The site on this target, a glyoxalase/bleomycin resistance protein/dioxygenase superfamily protein from Alphaproteobacteria, posed a problem of mixed chemistry. Its strands offered hydrophobic side chains, but acidic and basic groups lay among them and in the neighboring loops. A binder had to cover the greasy surface without burying those charges unpartnered.

The target sequence: MIEGIDHVVLAVRDLDRATAIYARVLNMQVETFAKTRKALMAGDQKINLQVIGQENRNHACIGSGDICLLTRHSPAEVRDRLEAEGVAILEGPFEKTGALGPITSVYFNDPDGNLVEVSSYAKTIS

The starting binder, a helical miniprotein of 83 residues: GPPTPREYLRIFLRLARRAERAIRRGDARAADRFFEQANSVRWKLFFQAYPDEDSKASPSTAAIVAYMRRQARRLKRRVYALQ

Co-folded model of the target and the binder:
Amino acid sequence: MIEGIDHVVLAVRDLDRATAIYARVLNMQVETFAKTRKALMAGDQKINLQVIGQENRNHACIGSGDICLLTRHSPAEVRDRLEAEGVAILEGPFEKTGALGPITSVYFNDPDGNLVEVSSYAKTIS
Amino acid sequence: GPPTPREYLRIFLRLARRAERAIRRGDARAADRFFEQANSVRWKLFFQAYPDEDSKASPSTAAIVAYMRRQARRLKRRVYALQ
């Protein structure tokens, strides 16, 4: 019945602050849609950003986001990027279990307290 | 103004050819970089063609968008297999 995830939504307090962090720290492409809305690109999928309270059909809470983003960069490159951008690392690089087996992960919080895991499988481009 | 759909396609194909050449020489970092640039161009056309969730594109624009998506998926597989 379900073949995959097309997109997810992340609740934030401030679109510009949130997009700036994902663009600056993770080098993610940001696109504007519906005039004022923002999306973060991740391969063939996207994360739509939503200002808290903008959608009355969900019960989103600030800081409730918990996402894992895949990279082909090495865990050391991810750590070095986070440190260079002044982002506190909560955990990692450490080995975890991903959907496809062993994965190496680095964790941080975005400005709204959402948990962001940046992870790579054994094959990297480092 | 912004690039036309055919201008985006031309840029995409140029970047895809650079990624393909990098694959042939075994340069994984360059292949990944050119693929990411090509995929970025694809997303830019997508949001130009479909600026809202209810937007409809002309048949010719929709065909270019669909073609670029298919080619980006094929290229991604080849780039990711290079390691």
């Amino acid at each position: 019945m379900i073949e995959g995830i097309d997109h997810v939504v992340l609740a934030v307090r401030d679109l510009d602050r949130a997009t700036a962090i994902y663009a600056r720290v993770l080098n993610m492409q940001v696109e504007t849609f519906a005039k004022t809305r923002k999306a973060l690109m991740a391969g063939d999928q996207k994360i739509n950003l939503q200002v808290i309270g903008q959608e009355n059909r969900n019960h989103a809470c600030i800081g409730s986001g918990d996402i894992c983003l895949l990279t082909r960069h090495s865990p050391a490159e991810v750590r070095d990027r986070l440190e260079a951008e002044g982002v506190a690392i909560l955990e990692g690089p450490f080995e975890k279990t991903g959907a496809l087996g062993p994965i190496t992960s680095v964790y941080f919080n975005d400005p709204d307290g959402n948990l962001v895991e940046v992870s790579s499988y054994a094959k990297t481009i480092s | 103004g912004p690039p036309t759909p055919r201008e985006y396609l031309r840029i995409f194909l140029r970047l895809a050819r650079r990624a393909e050449r990098a694959i042939r020489r075994g340069d994984a970092r360059a292949a990944d970089r050119f693929f990411e640039q090509a995929n970025s161009v694809r997303w830019k056309l997508f949001f130009q063609a479909y600026p809202d969730e209810d937007s409809k594109a002309s048949p010719s624009t929709a065909a270019i968008v669909a073609y670029m998506r298919r080619q980006a998926r094929r290229l991604k597989r080849r780039v990711y297999a290079l390691q």

All structures and binding outcomes here were computed and would need experimental confirmation. Each variant was built on the best design so far, the incumbent, and compared with it. Mutations always refer to the binder.

## Variant 1: Pro51Ile and Gln83Met

Pro51, in a binder loop, made a backbone hydrogen bond with target Ala34, while the C-terminal Gln83 lay against target Lys123 and Ile125. This variant was predicted to bind far worse, and the starting design stayed. No reliable pose emerged. Losing proline's rigidity may have unsettled the loop, but the two mutations could not be separated.

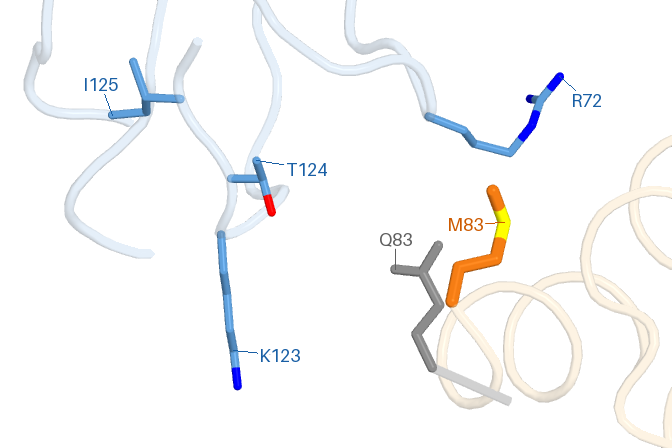
Gln83Met near target Arg72, Lys123 and Ile125, with the old side chain gray, the new one orange and target residues blue. Throughout, dashed lines are the polar contacts of just the one model drawn; the text goes by what most predictions agree on, which may be fewer bonds.

## Variant 2: Asp32Arg and Arg42Glu

Both positions lay on binder helix 2. Asp32 paired with target Arg72 and touched Ile125, and Arg42 paired with target Asp44. With these mutations, the modelled complex was much less stable and had no dependable pose. Each reversal would have set like charges face to face, a plausible reason the variant was dropped.

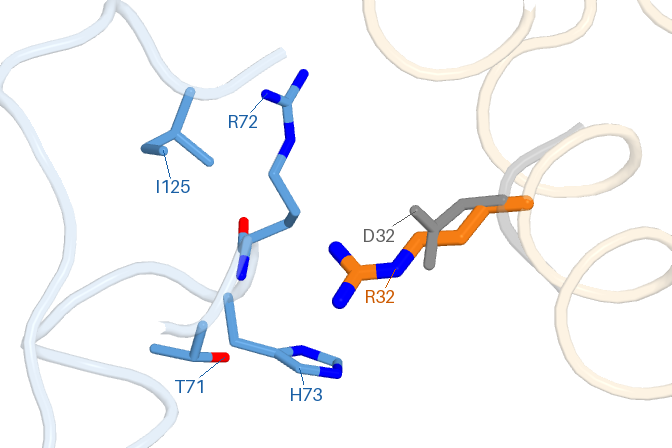
Asp32Arg beside target Arg72 and Ile125.

## Variant 3: Asp32Glu and Arg73Lys

These mutations kept the charges of Asp32, partner to target Arg72, and of Arg73, which reached from helix 3 to target Asp44. The binder's predicted hold loosened, and the incumbent stood. Glu32 still bridged to Arg72 but no longer touched the target's Ile125, while Lys73 found no lasting partner. Matching charge alone was evidently insufficient.

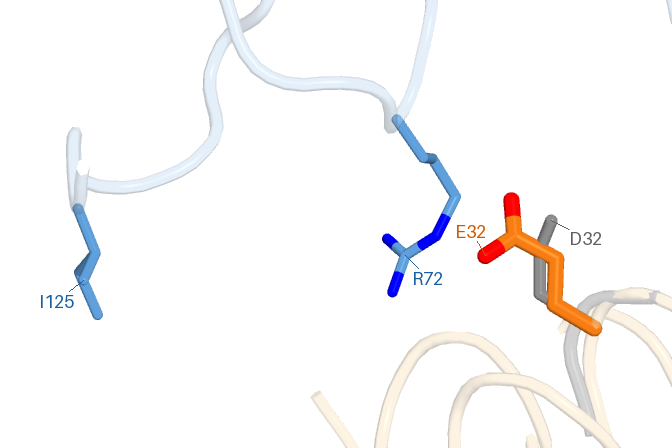
Asp32Glu with target Arg72 and Ile125.

## Variant 4: Pro51Val and Tyr80Trp

Pro51 supplied the backbone bond to target Ala34, and Tyr80, on helix 3, rested against target Arg72. The interface was computed to be weaker, so neither mutation was kept. Trp80 stayed against Arg72 and added a backbone hydrogen bond to it. Val51 met target Phe33 but lost the Ala34 bond, again suggesting that proline helped position the loop.

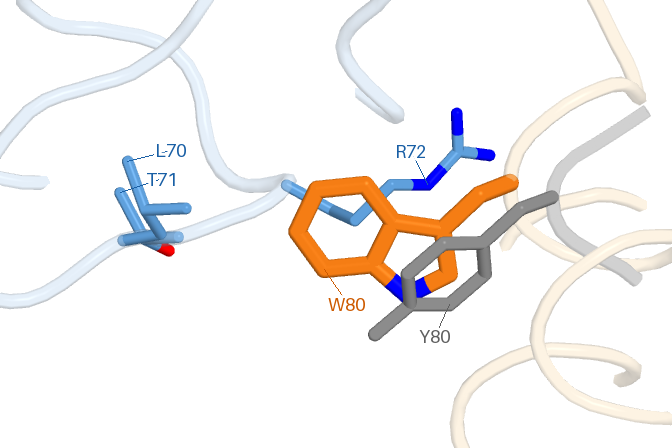
Tyr80Trp near target Leu70, Thr71 and Arg72.

## Variant 5: Trp43Leu and Arg73His

Trp43, on helix 2, lay across target Met41, Asp44, Gln45 and Lys46 and hydrogen-bonded to the target backbone at Gly43. Arg73 paired with target Asp44. The predicted stability of the complex fell sharply, and the variant was discarded without a settled pose. Leucine has neither the indole's broad face nor its hydrogen-bond donor, though His73 may have contributed too.

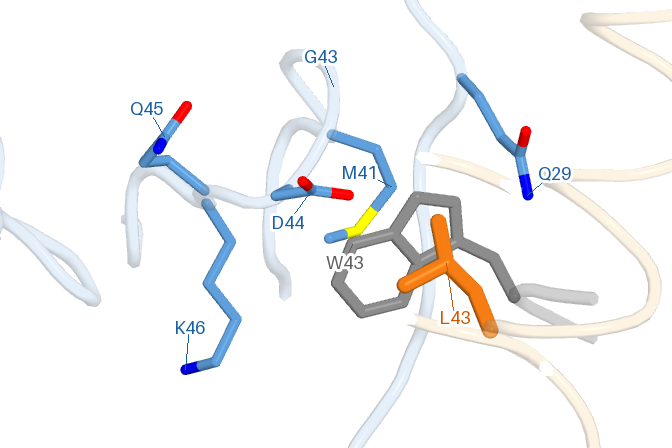
Trp43Leu among target Met41, Gly43, Asp44, Gln45 and Lys46.

## Variant 6: Lys44Asn and Gln83Glu

Lys44, on helix 2, formed a salt bridge with target Glu31, and Gln83 touched target Lys123 and Ile125. With both replaced, the expected grip slackened, leaving the incumbent in place. The pose was uncertain, but a short, neutral asparagine could not have reproduced that salt bridge.

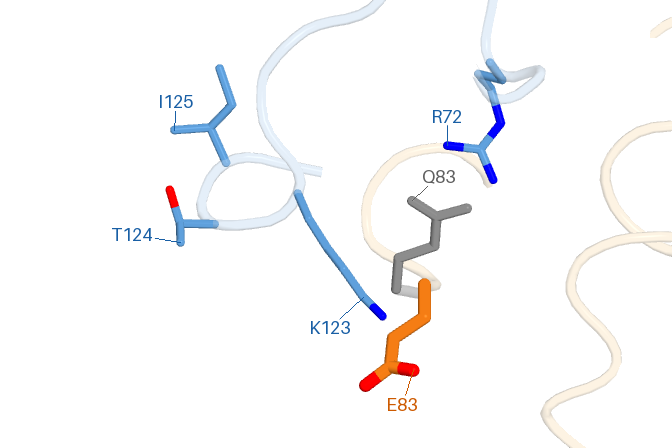
Gln83Glu near target Arg72, Lys123 and Ile125.

## Variant 7: Trp43Glu and Gln83Leu

Trp43 covered the target patch around Met41 and Asp44, while Gln83 met the target's C-terminal tail. Predicted binding was far worse, and the variant was set aside. No convincing pose was found. Glutamate would have removed the aromatic cover and brought negative charge close to target Asp44, which seemed a likelier cause than the terminal leucine.

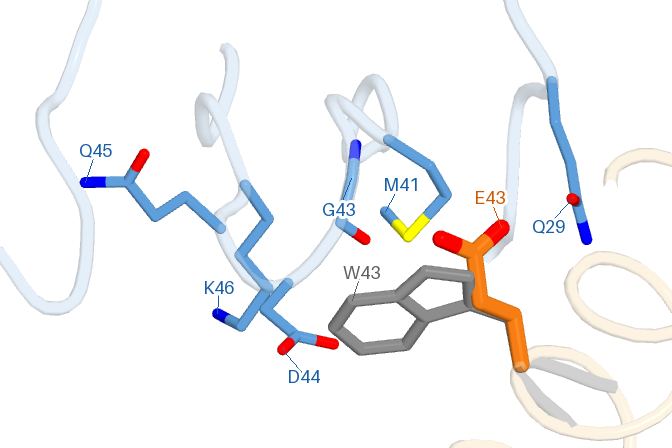
Trp43Glu laid onto the earlier design's pose, near target Met41, Gly43, Asp44 and Lys46.

## Variant 8: Lys44Leu and Glu53Arg

Lys44 paired with target Glu31, and Glu53, in the loop after helix 2, paired with target Arg37. The complex came out much less stable in the model, and the pair was not retained. With no trustworthy pose, I could only infer that removing one bridge and making the other repulsive was costly.

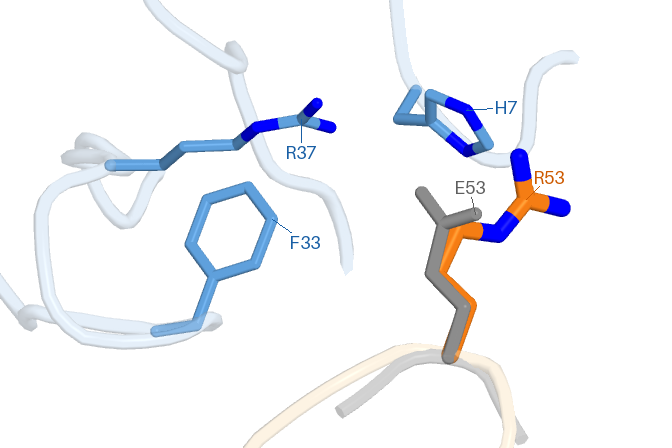
Glu53Arg near target His7, Phe33 and Arg37.

## Variant 9: Trp43Asn and Phe47Asn

Phe47 sat a helical turn beyond Trp43, against target Glu31, Phe33, Met41 and Lys46, and both rings touched Met41. The computed hold loosened greatly, and the incumbent remained. The binder had no well-defined placement, probably because small amides could not cover the hydrophobic surface the rings had shared.

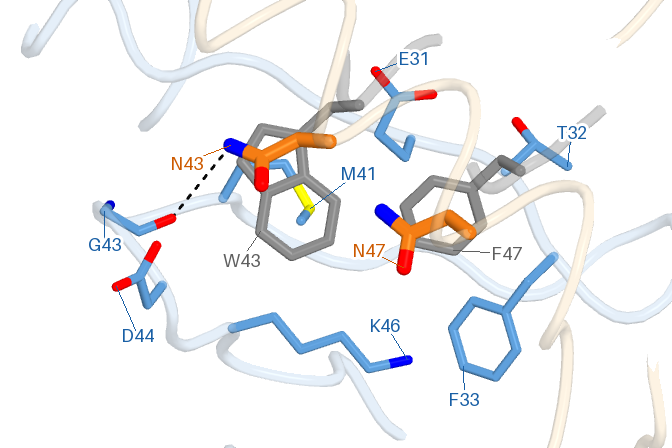
Trp43Asn and Phe47Asn facing target Glu31, Phe33, Met41 and Lys46.

## Variant 10: Phe46His and Arg73Lys

Phe46, on helix 2, had no regular target contact, whereas Arg73 bridged to target Asp44. This variant was predicted to bind about as well as the incumbent, which stayed. Neither new residue engaged the target. The Arg73 bridge thus looked dispensable, pointing to Asp32Glu as the likelier liability in variant 3.

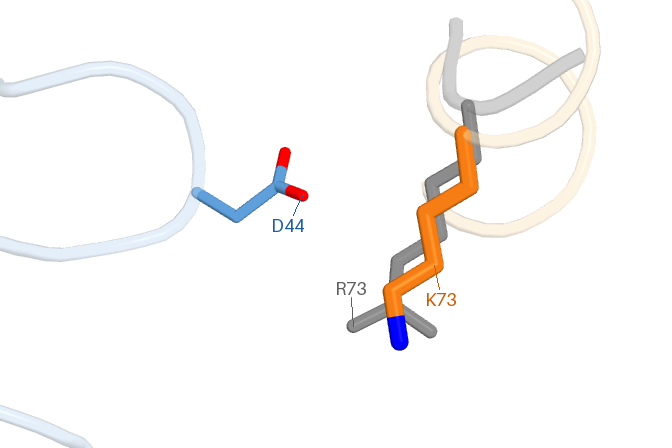
Arg73Lys beside target Asp44.

## Variant 11: Arg42Ala and Phe47Lys

Arg42 paired with target Asp44, and Phe47 nestled against target Phe33 and Met41. The modelled complex was far less stable, and both mutations were discarded. No pose could be trusted. Alanine removed a charge partner and lysine put a charge on hydrophobic surface, and either might have sufficed.

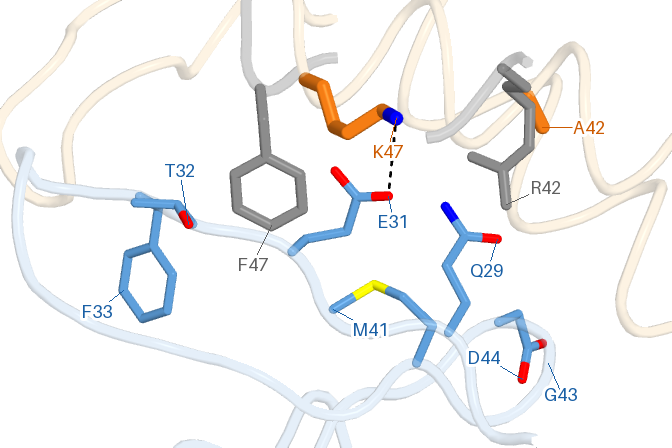
Arg42Ala and Phe47Lys near target Glu31, Phe33, Met41 and Asp44.

## Variant 12: Asp52Gln and Tyr80His

Asp52, in the binder loop, only grazed target Ala34 and Lys35, while Tyr80 leaned on target Arg72. The predicted hold was essentially unchanged, so the incumbent was kept. Gln52 settled against Ala34 and His80 maintained the Arg72 contact, suggesting that a smaller ring could serve there.

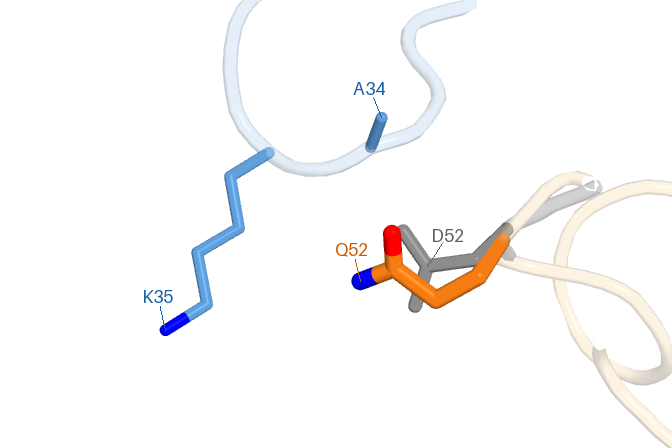
Asp52Gln beside target Ala34 and Lys35.

## Variant 13: Ser40His and Asp52Met

Ser40, on helix 2, hydrogen-bonded to target Gln29, and Asp52 skimmed target Ala34 and Lys35. This variant was predicted to bind better and became the incumbent. His40 kept a backbone hydrogen bond to Gln29 and added packing against it, while Met52 lay on both Ala34 and Lys35. Elsewhere, binder Lys44 gained packing on target Glu31, and Gln83 lost target Lys123. The larger side chains probably covered more surface, though neither could be credited alone.

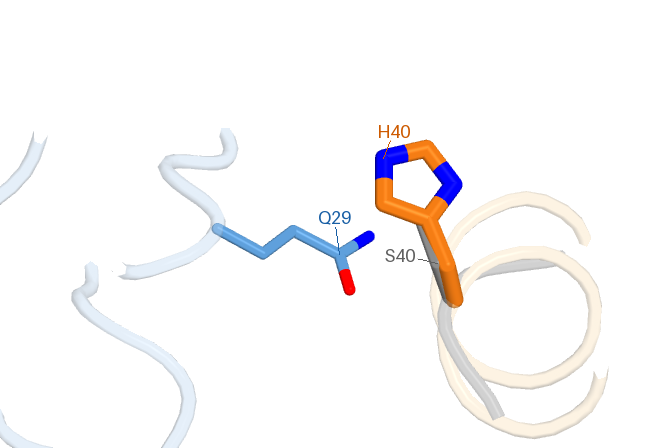
Ser40His beside target Gln29.

## Variant 14: Phe35Tyr and Arg78Leu

Neither Phe35, on helix 2, nor Arg78, on helix 3, touched the target consistently. With both mutations, the complex was computed to be more stable, and they were carried forward. Tyr35 just brushed target Gly43, Leu78 stayed clear, and Gln83 regained target Lys123. These slight contacts did not explain the gain.

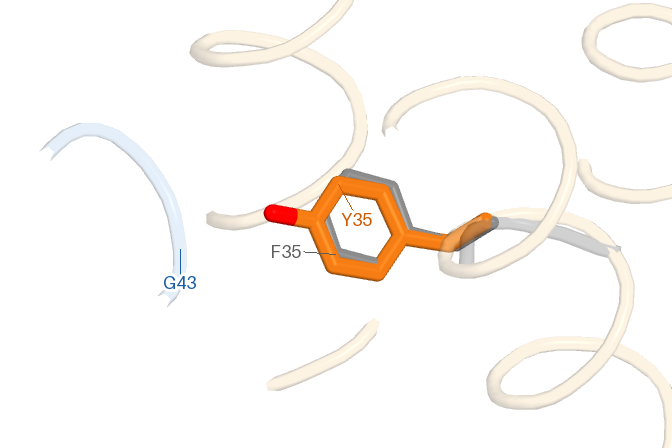
Phe35Tyr near target Gly43.

## Variant 15: Ala57Pro and Arg73Leu

Ala57 sat in a loop with no persistent target contact, and Arg73 paired with target Asp44. The binder's expected grip held about level, and the incumbent stayed. Pro57 remained off the interface, while Leu73 rested against Asp44. Once more, a salt bridge from position 73 appeared optional.

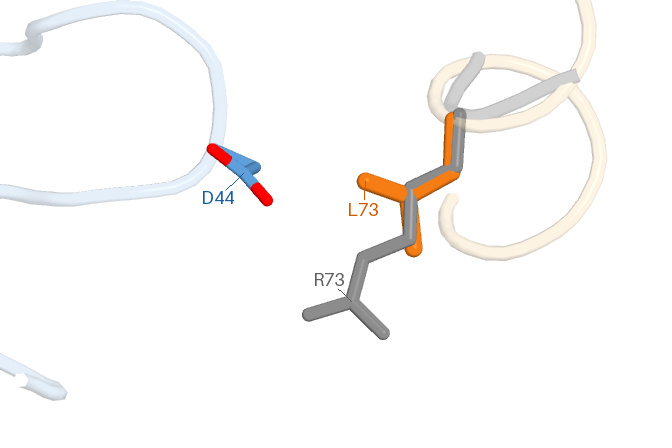
Arg73Leu beside target Asp44.

## Variant 16: Arg42Ser and Met52Ile

In the incumbent, Arg42 only brushed target Gly43 and Asp44, while Met52 covered target Ala34 and Lys35. The predicted interface was far weaker, and the variant was dropped. Ser42 made no lasting contact, and the shorter, branched Ile52 reached only Ala34. The lost packing may have mattered, but every variant lacking Arg42 had fared badly, so its charge near Asp44 may have counted despite the light contact.

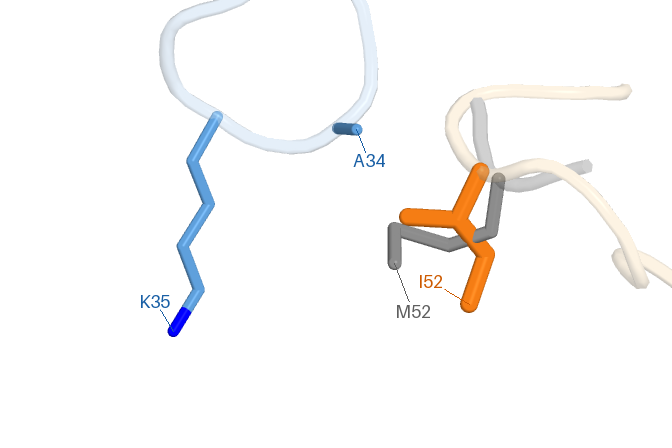
Met52Ile beside target Ala34 and Lys35.

## Variant 17: Lys76Asn and Leu82Ile

On helix 3, Lys76 bridged to target Asp44 in the incumbent, and Leu82 grazed target Arg72. The modelled complex was more stable, making this the new incumbent. Asn76 hydrogen-bonded to Arg72, and Ile82 had no regular contact. Binder Val79 and Gln83 now also met Arg72, and Arg42 recovered its bridge to Asp44. The pair seemed to seat helix 3 more closely against that target arginine.

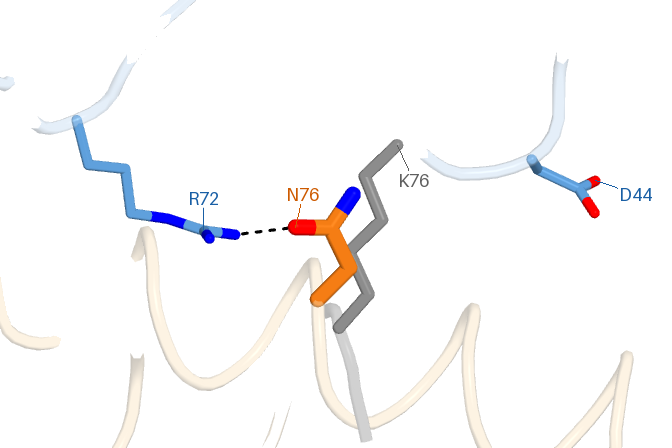
Lys76Asn with target Asp44 and Arg72.

## Variant 18: Ala28Gly and Asn76Arg

Ala28, on helix 2, made no sustained target contact, while Asn76 hydrogen-bonded to target Arg72. The predicted hold loosened, and neither mutation was adopted. Gly28 stayed off the target, Arg76 merely skimmed target Gly43 and Asp44, and binder Val79 lost Arg72. A long cation probably suited that neighborhood poorly, as lysine may have, although glycine could also have weakened the helix.

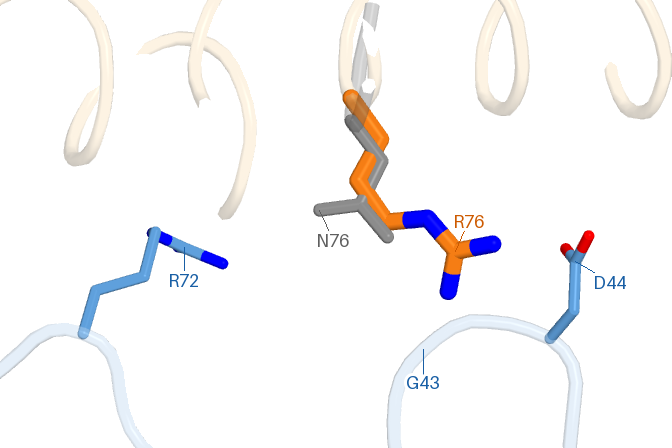
Asn76Arg near target Gly43, Asp44 and Arg72.

## Variant 19: Asp32Pro and Asn76Val

Both old residues engaged target Arg72, Asp32 through packing and a salt bridge and Asn76 through a hydrogen bond. This variant was predicted to bind far worse, and the incumbent stood. Pro32 kept only the packing, Val76 lost contact, and binder Arg29 lost its bridge to target Glu77. Arg72 had been stripped of these polar partners, and proline may also have distorted helix 2.

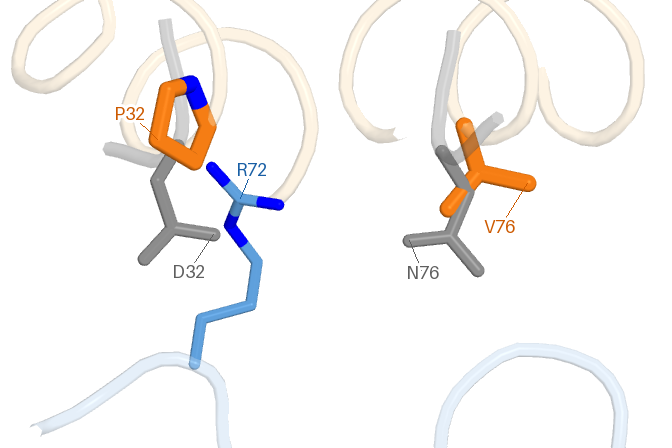
Asp32Pro and Asn76Val beside target Arg72.

## What the target wants

The best design was variant 17, carrying Phe35Tyr, Ser40His, Asp52Met, Lys76Asn, Arg78Leu and Leu82Ile. It was predicted to bind far better than the start, with a confidently modelled interface.

Its sequence: GPPTPREYLRIFLRLARRAERAIRRGDARAADRFYEQANHVRWKLFFQAYPMEDSKASPSTAAIVAYMRRQARRLNRLVYAIQ

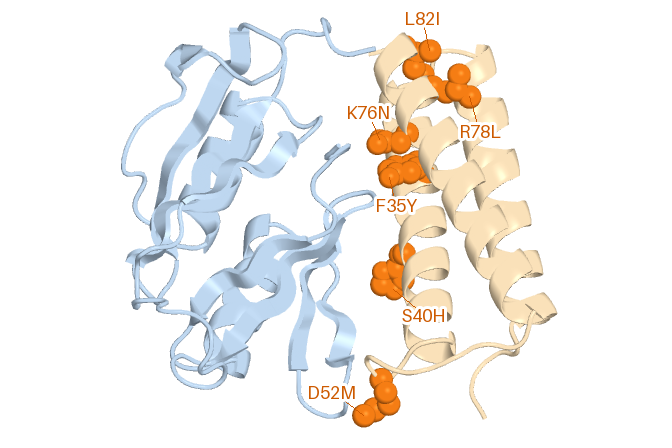
The final complex, with the target pale blue, the binder pale orange and side chains that differ from the start as orange spheres.

Since mutations came in pairs, individual preferences remained inferences. The predictions favored an aromatic center on helix 2, with Trp43 and Phe47 covering target Met41, Phe33 and Lys46. Around it they favored complementary charges: binder Asp32 with target Arg72, Arg42 with Asp44, Lys44 with Glu31, and Glu53 with Arg37. Position 73 was more forgiving, accepting lysine or leucine.

At the edges, the models preferred histidine at binder position 40 against target Gln29, proline at 51 beside target Ala34, and a long, flexible hydrophobic side chain at 52 across target Ala34 and Lys35. Target Arg72 was best served by a short, neutral hydrogen-bonding residue at 76, with Val79 and a ring at 80 packed alongside. The predictions argued against shrinking or charging the central aromatics, removing or reversing the favored charges, and putting proline or glycine into helix 2.